The target was dihydrofolate reductase from Gammaproteobacteria, the enzyme that reduces dihydrofolate to tetrahydrofolate. The site comprised a helical stretch running from E85 to I93, the neighbouring strand residues F60, L77 and V78, and loops carrying N38, D76 and N95 through I98.

Target sequence: MDISLIVALANERVIGKLGTIPWELSHDMLWFKYHTLNKPIIMGRKTFDSIGKKPLLNRFNIVLSRSLVQNRYASDLVFVSTPEEALWISAKICNYFISEVMVIGGAQIYDLFLPYVNHLYITYINMNVFGDVFFPSYREGEWNEIFTRSYCLFPFVNYTYCFKIFERCVKYYYNL

Starting binder, a 71-residue minibinder: PSEEEEIFIMIAIIRFLIRQLMQLLKAKKKKGDDDDDGEELDEEIERLIRKIRKLIKELKEMIKKFRKKRQ

Predicted complex (target, then binder):
Amino acid sequence: MDISLIVALANERVIGKLGTIPWELSHDMLWFKYHTLNKPIIMGRKTFDSIGKKPLLNRFNIVLSRSLVQNRYASDLVFVSTPEEALWISAKICNYFISEVMVIGGAQIYDLFLPYVNHLYITYINMNVFGDVFFPSYREGEWNEIFTRSYCLFPFVNYTYCFKIFERCVKYYYNL
Amino acid sequence: PSEEEEIFIMIAIIRFLIRQLMQLLKAKKKKGDDDDDGEELDEEIERLIRKIRKLIKELKEMIKKFRKKRQ
Repeated sequence: MDISLIVALANERVIGKLGTIPWELSHDMLWFKYHTLNKPIIMGRKTFDSIGKKPLLNRFNIVLSRSLVQNRYASDLVFVSTPEEALWISAKICNYFISEVMVIGGAQIYDLFLPYVNHLYITYINMNVFGDVFFPSYREGEWNEIFTRSYCLFPFVNYTYCFKIFERCVKYYYNL
Repeated sequence: PSEEEEIFIMIAIIRFLIRQLMQLLKAKKKKGDDDDDGEELDEEIERLIRKIRKLIKELKEMIKKFRKKRQ
């Protein structure tokens, strides 16, 4: 099982939230869906609340919360209290056809899992946004870029955006 | 987590994997059975089936233990 992380970043590592941010880009929503669909996903309670307190369809939703929450009764949704529980459930789900768990945020959850993440799925949006939620800094020397695609929304807007995938040079192996 | 919560989580996992299996079997029907990639796919589908059966056995034991404690 690989542990992966997906995030959208403005300039200065300002984190974009799902569906609540100034960069509602249809391509970013498709990118997010494509890379999370049919996988276990890990999110914090604040992220779960921000997407409307409903699980994302066709994914196994794992919500990490220190508060006691009754496991409610939607398909494909569980609440856990520790990162170890979230990873244990993800390992039960992962198989030949589902090779990775996706950490989808927010900032505190990224901080918890980043040391164990082998793949970063990043959308870079070249815009300045005021925000108080930042993605953790990481060392460029620890990561190899294995995918990039850049887009310009000319003539409608002057924003450029870029999808990148990074692979960690010295991988962490879960299960051993 | 409580034993009740562990049972709930295991049910959710098994449900999700069964849905995945159904999707894979449906996709296999559309592709047909006449190429070499079909044999590797069949082996991995069979491994997934065995995994689901193992998880179901684990769930049955968890429920059995849970009910004994409540008697």

The binder's first helix laid I9, I13 and F16 against the strands and helical stretch, while its second ran past target K92 and the loop around F97. All structures and binding outcomes here came from a prediction model, not from experiments. Each design was built on and compared with the reference, meaning the best design up to that point. Edits always refer to binder residues.

## Design 1

With F8Y, F16Y and L24M, predicted affinity fell sharply. Binder F16 had nestled among target N38, R59, F60, D76 and I93, and tyrosine lost N38 and I93, perhaps because its hydroxyl was hard to accommodate there. Y8 still met target Y73, but M24 gave up leucine's contact with target F97, so the blame could be shared.

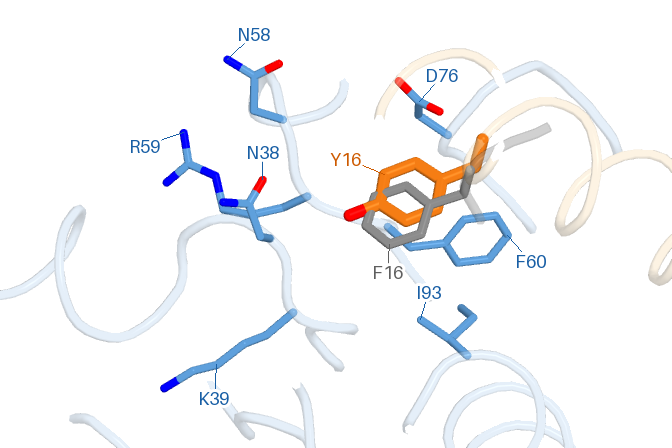
F16Y with target N38, R59, F60, D76 and I93, showing the old side chain in gray, the new in orange and target residues in blue. Here and below, any dashes link polar atoms that lie close in one sampled model; the description keeps to bonds found in a majority of the models.

## Design 2

P1M, E3Q and F8I scored level with the reference, which stayed in place. At the binder's tip, M1 added a backbone hydrogen bond to target E85 and reached W88, though some contacts elsewhere lapsed. Position 3 remained off the interface. I8 touched target Y73 just as phenylalanine had, suggesting that a ring was dispensable there.

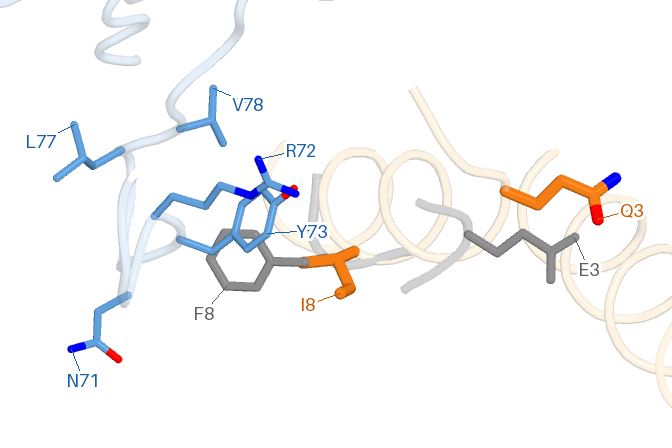
F8I and E3Q, with target R72, Y73 and V78.

## Design 3

F8L, I13T and L55I scored far below the reference. In the first helix, I13 had sat against target I89, K92 and I93, and threonine no longer reached I89. A smaller, polar group in this greasy patch was the likeliest problem, since L8 retained target Y73 and I55 sat more firmly against target K92.

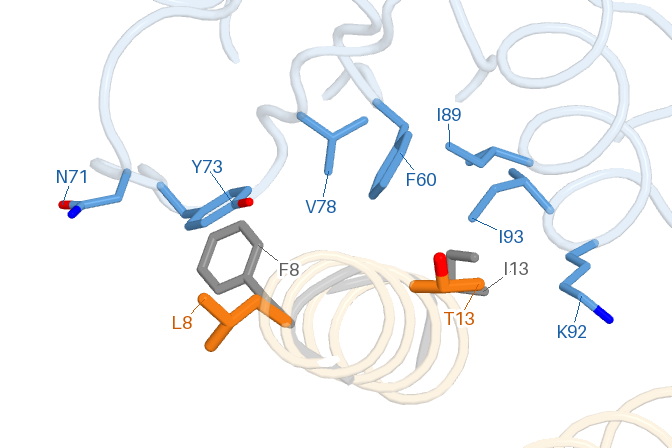
I13T and F8L, with target Y73, I89, K92 and I93.

## Design 4

Predicted affinity rose with P1M, A12K and K51H, and this became the reference. Binder A12 had only touched target F60. Lysine kept that contact and extended to hydrogen-bond with the backbone of target N71, A74 and L77, a natural use for an amine on a long, flexible arm.

On the second helix, H51 preserved the backbone bonds to target K92 and C94 and added contact with N95, while M1 again bonded to target E85. The lysine offered an attractive explanation, but no design isolated it.

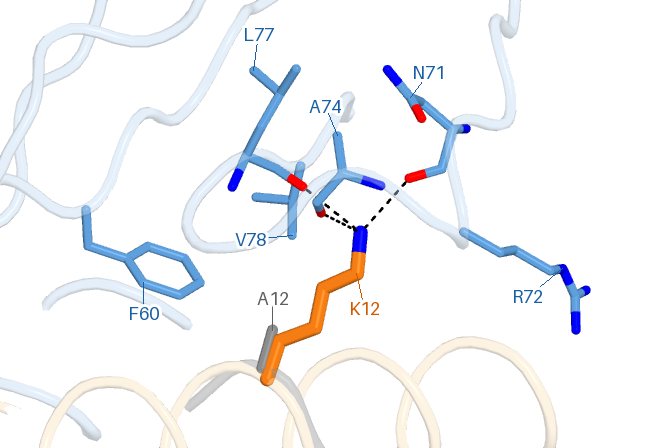
A12K with target F60, N71, A74 and L77.

## Design 5

The combination of I9L, I13V and R19M scored below the reference. L9 kept target V78 and I89 and added W88, and V13 retained all of isoleucine's partners. M19, however, lost arginine's salt bridge to target D76 and found nothing in its place. That missing charge pair plausibly mattered, although binder M1 also lost its bond to target E85, and binder F16 its contact with N38.

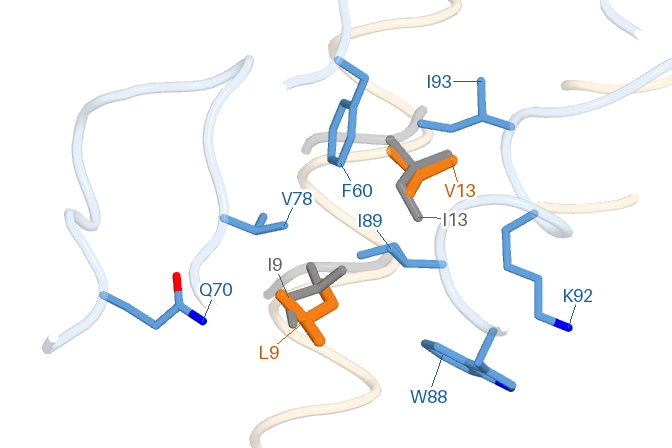
I13V and I9L, with target F60, V78, W88, I89 and I93.

## Design 6

K12R, H51F and E58M lowered predicted affinity. Each edit removed a polar interaction. R12 still touched target F60 but made none of lysine's backbone bonds, so positive charge alone did not reproduce them. F51 lay against target I93 and N95, but its ring could not donate histidine's hydrogen bonds. M58 stayed beside target K92 without the salt bridge.

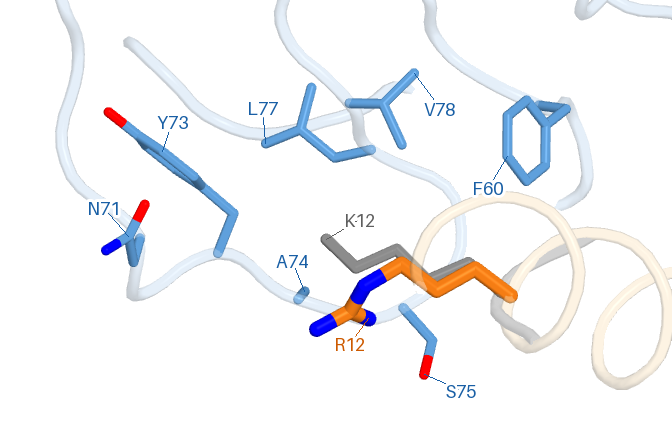
K12R with target F60, N71, A74 and L77.

## Design 7

D37E, E43M and E44Q left predicted affinity about unchanged, and the reference stood. These second-helix positions were peripheral: 37 had no lasting contact either way, and 43 lost only a glancing one with target F97. Q44 rested against F97 as glutamate had, suggesting that this contact did not need a charge.

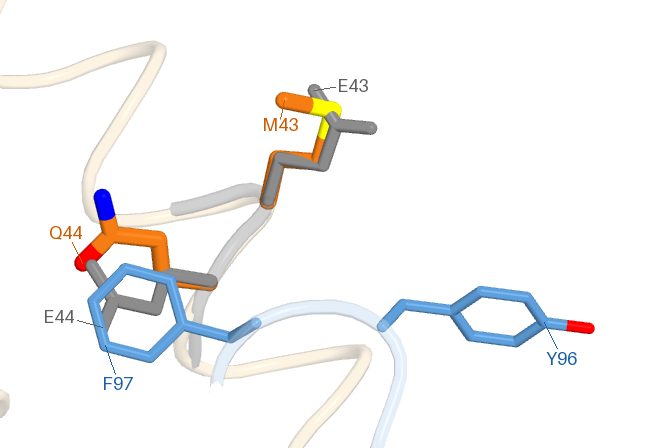
E44Q and E43M, with target Y96 and F97.

## Design 8

After F8E, I13F and F16Y, predicted affinity dropped steeply. E8 lost the contact that phenylalanine made with target R72 in the reference. F13 kept target F60 and I93 but lost I89 and K92, as though the ring were too bulky to settle in. Y16 again lost target N38 and I93, this time lying toward S75 and D76.

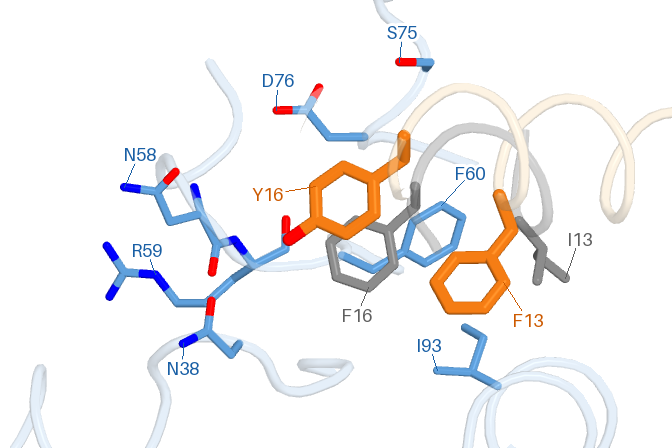
F16Y and I13F, with target N38, F60, S75, D76 and I93.

## Design 9

F8W, E44R and L55F scored below the reference. Each larger side chain kept its target partner: R72 for W8, F97 for R44 and K92 for F55. Only binder E6's contact with target W88 disappeared, so the contacts did not readily explain the decline.

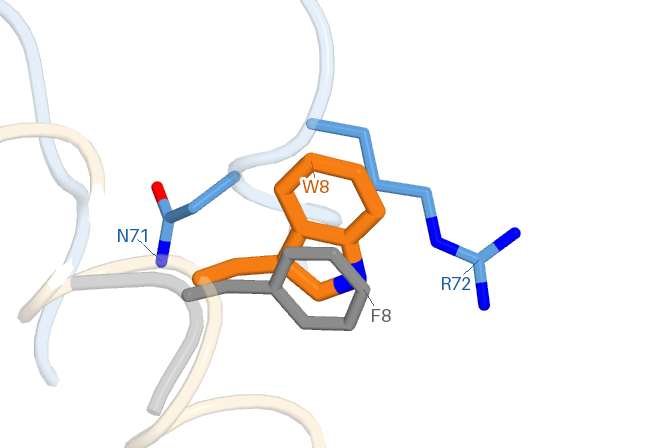
F8W with target N71 and R72.

## Design 10

A large fall in predicted affinity followed F16Q, Q20N and H51Q. Q16 retained only target F60, losing N38, R59 and I93, and the shorter N20 also let go of N38. Q51 actually added hydrogen bonds, to target N95 and the I93 backbone. Those gains apparently could not offset the losses along the first helix.

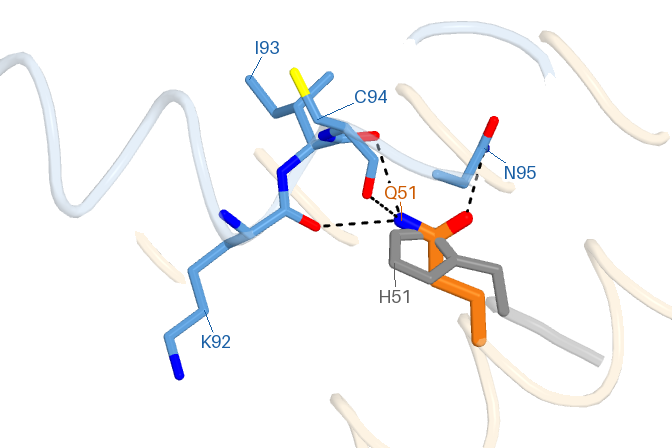
H51Q with target K92, I93, C94 and N95.

## Design 11

I13V, E44Q and R47P scored about even with the reference and were not carried forward. V13 lost target I89 but held F60, K92 and I93, so a smaller branched hydrophobe seemed tolerable. Q44 again kept target F97. Proline, usually disruptive in a helix, gave up most of R47's contact with target Y96 and F97, hinting that the arginine had contributed little.

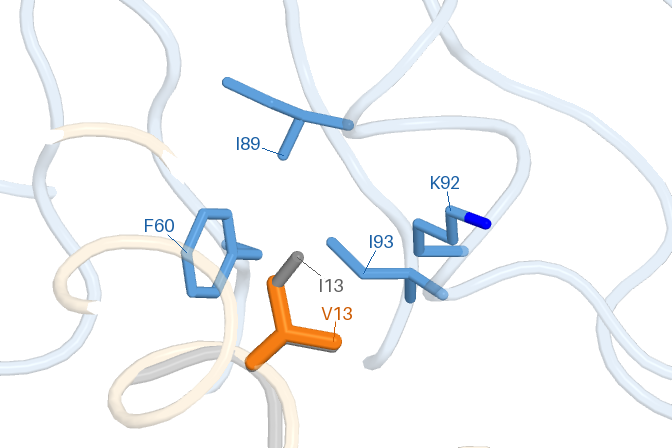
I13V with target F60, I89, K92 and I93.

## Design 12

E6Q, Q20Y and R47D scored above the reference and replaced it. Q6 kept glutamate's contact with target W88. Y20 held target N38 and also reached I98, offering that nonpolar side chain a broad ring. D47 gave up target Y96 but kept F97 and hydrogen-bonded to N95, whose amide suits a carboxylate partner. Nearby, binder H51 gained a bond to the target's I93 backbone. The changes at 20 and 47 could both have helped.

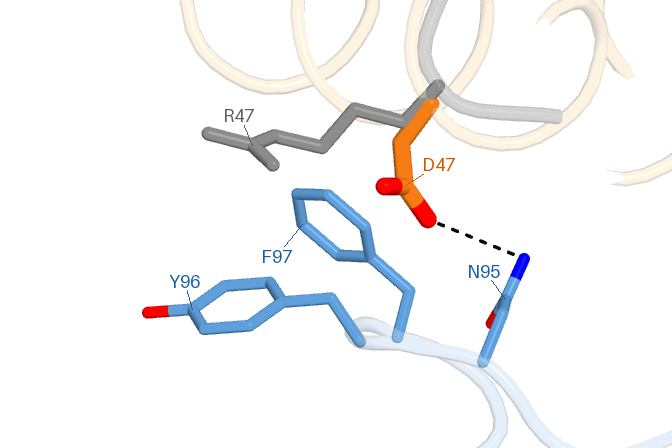
R47D with target N95, Y96 and F97.

## Design 13

With I13M, F16I and Y20T, the design scored far below the reference. M13 preserved isoleucine's contacts, but I16 lost target N38, R59 and I93, and T20 lost both N38 and I98. Short, branched side chains probably could not span the surface that the rings had covered.

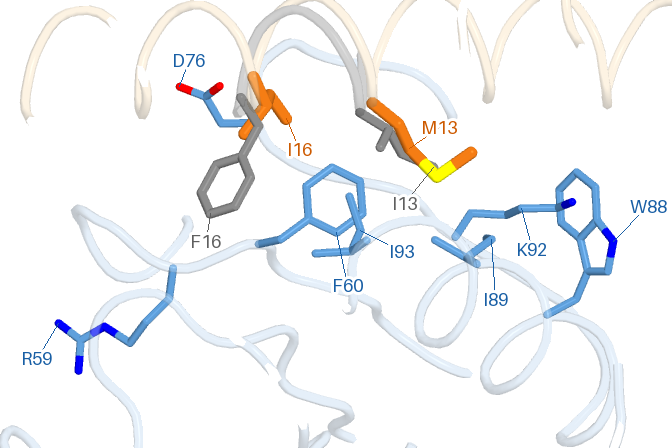
F16I and I13M, with target R59, F60, D76, I89 and I93.

## Design 14

Predicted affinity fell a long way with I13Q, E43M and L55D. Q13 hydrogen-bonded to the backbone of target I89 but lost isoleucine's close fit against I89 and K92, probably a poor trade in a hydrophobic patch. M43 only brushed target F97. D55 scarcely reached target K92 and formed no salt bridge to replace leucine's contact.

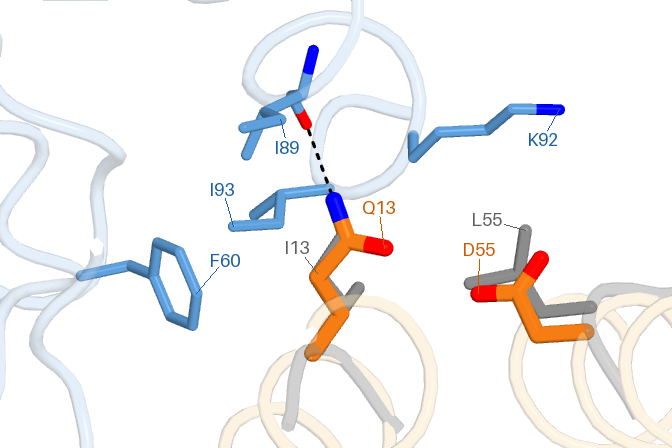
I13Q and L55D, with target F60, I89, K92 and I93.

## Design 15

E40L, E44Y and L48Q scored far below the reference. L40 lost only a marginal contact with target F97, while Y44 kept that partner and Q48 gained it. Farther away, binder M1 lost its bond to target E85, and binder M10 left W88 and K92. The local contacts explained little, though a polar residue at 48 may have disturbed how the helices sat together.

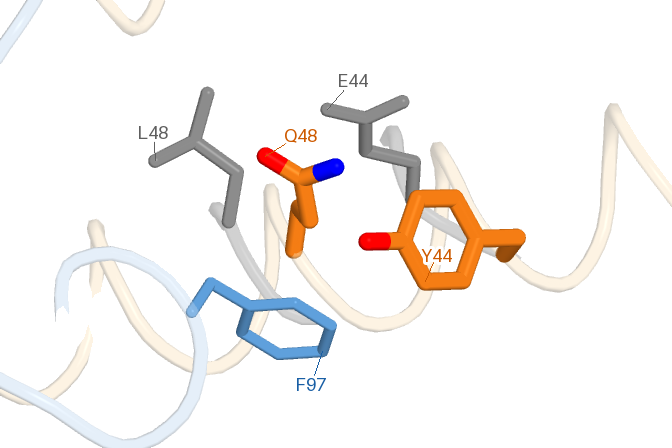
E44Y and L48Q with target F97, the old binder laid onto the new pose.

## What the predictions favored

Design 12 was the best overall, carrying P1M, E6Q, A12K, Q20Y, R47D and K51H. It scored above the start, and its interface was predicted with confidence.

Final sequence: MSEEEQIFIMIKIIRFLIRYLMQLLKAKKKKGDDDDDGEELDEEIEDLIRHIRKLIKELKEMIKKFRKKRQ

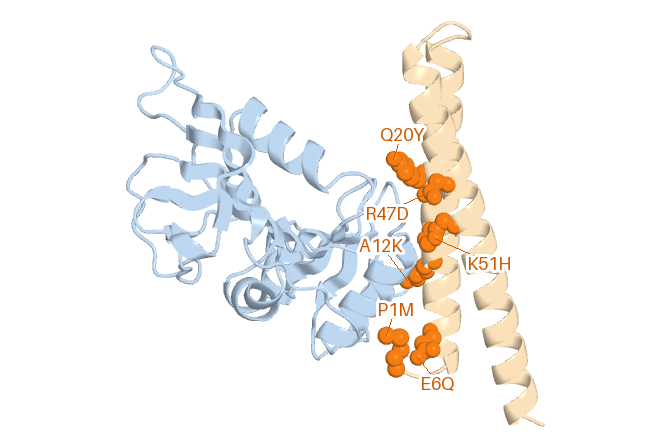
The final complex, with the target pale blue, the binder pale orange and side chains that differ from the start as orange spheres.

Because edits came in groups, preferences at single positions remained inferences. The predictions favored a hydrophobic core of binder I9, I13 and F16 over target F60, V78, I89 and I93. Position 13 suited isoleucine or possibly valine, and every design that replaced F16 scored far lower. Beside this core, tyrosine at 20 extended coverage to target I98.

Around it, the predictions favored well-placed polar groups: binder K12 bonding to the target's L77 backbone, H51 to the backbone from K92 to C94, and D47 to N95. Binder R19 and E58 supplied salt bridges to target D76 and K92, with L55 also resting against K92. Binder positions 3, 37 and 43 looked permissive, as did isoleucine at 8 and glutamine at 44.

The changes to avoid were replacing F16, putting polar or aromatic residues at 13, shortening the side chain at 20, trading the hydrogen bonds and salt bridges for nonpolar contact and, more tentatively, making 48 or 55 polar.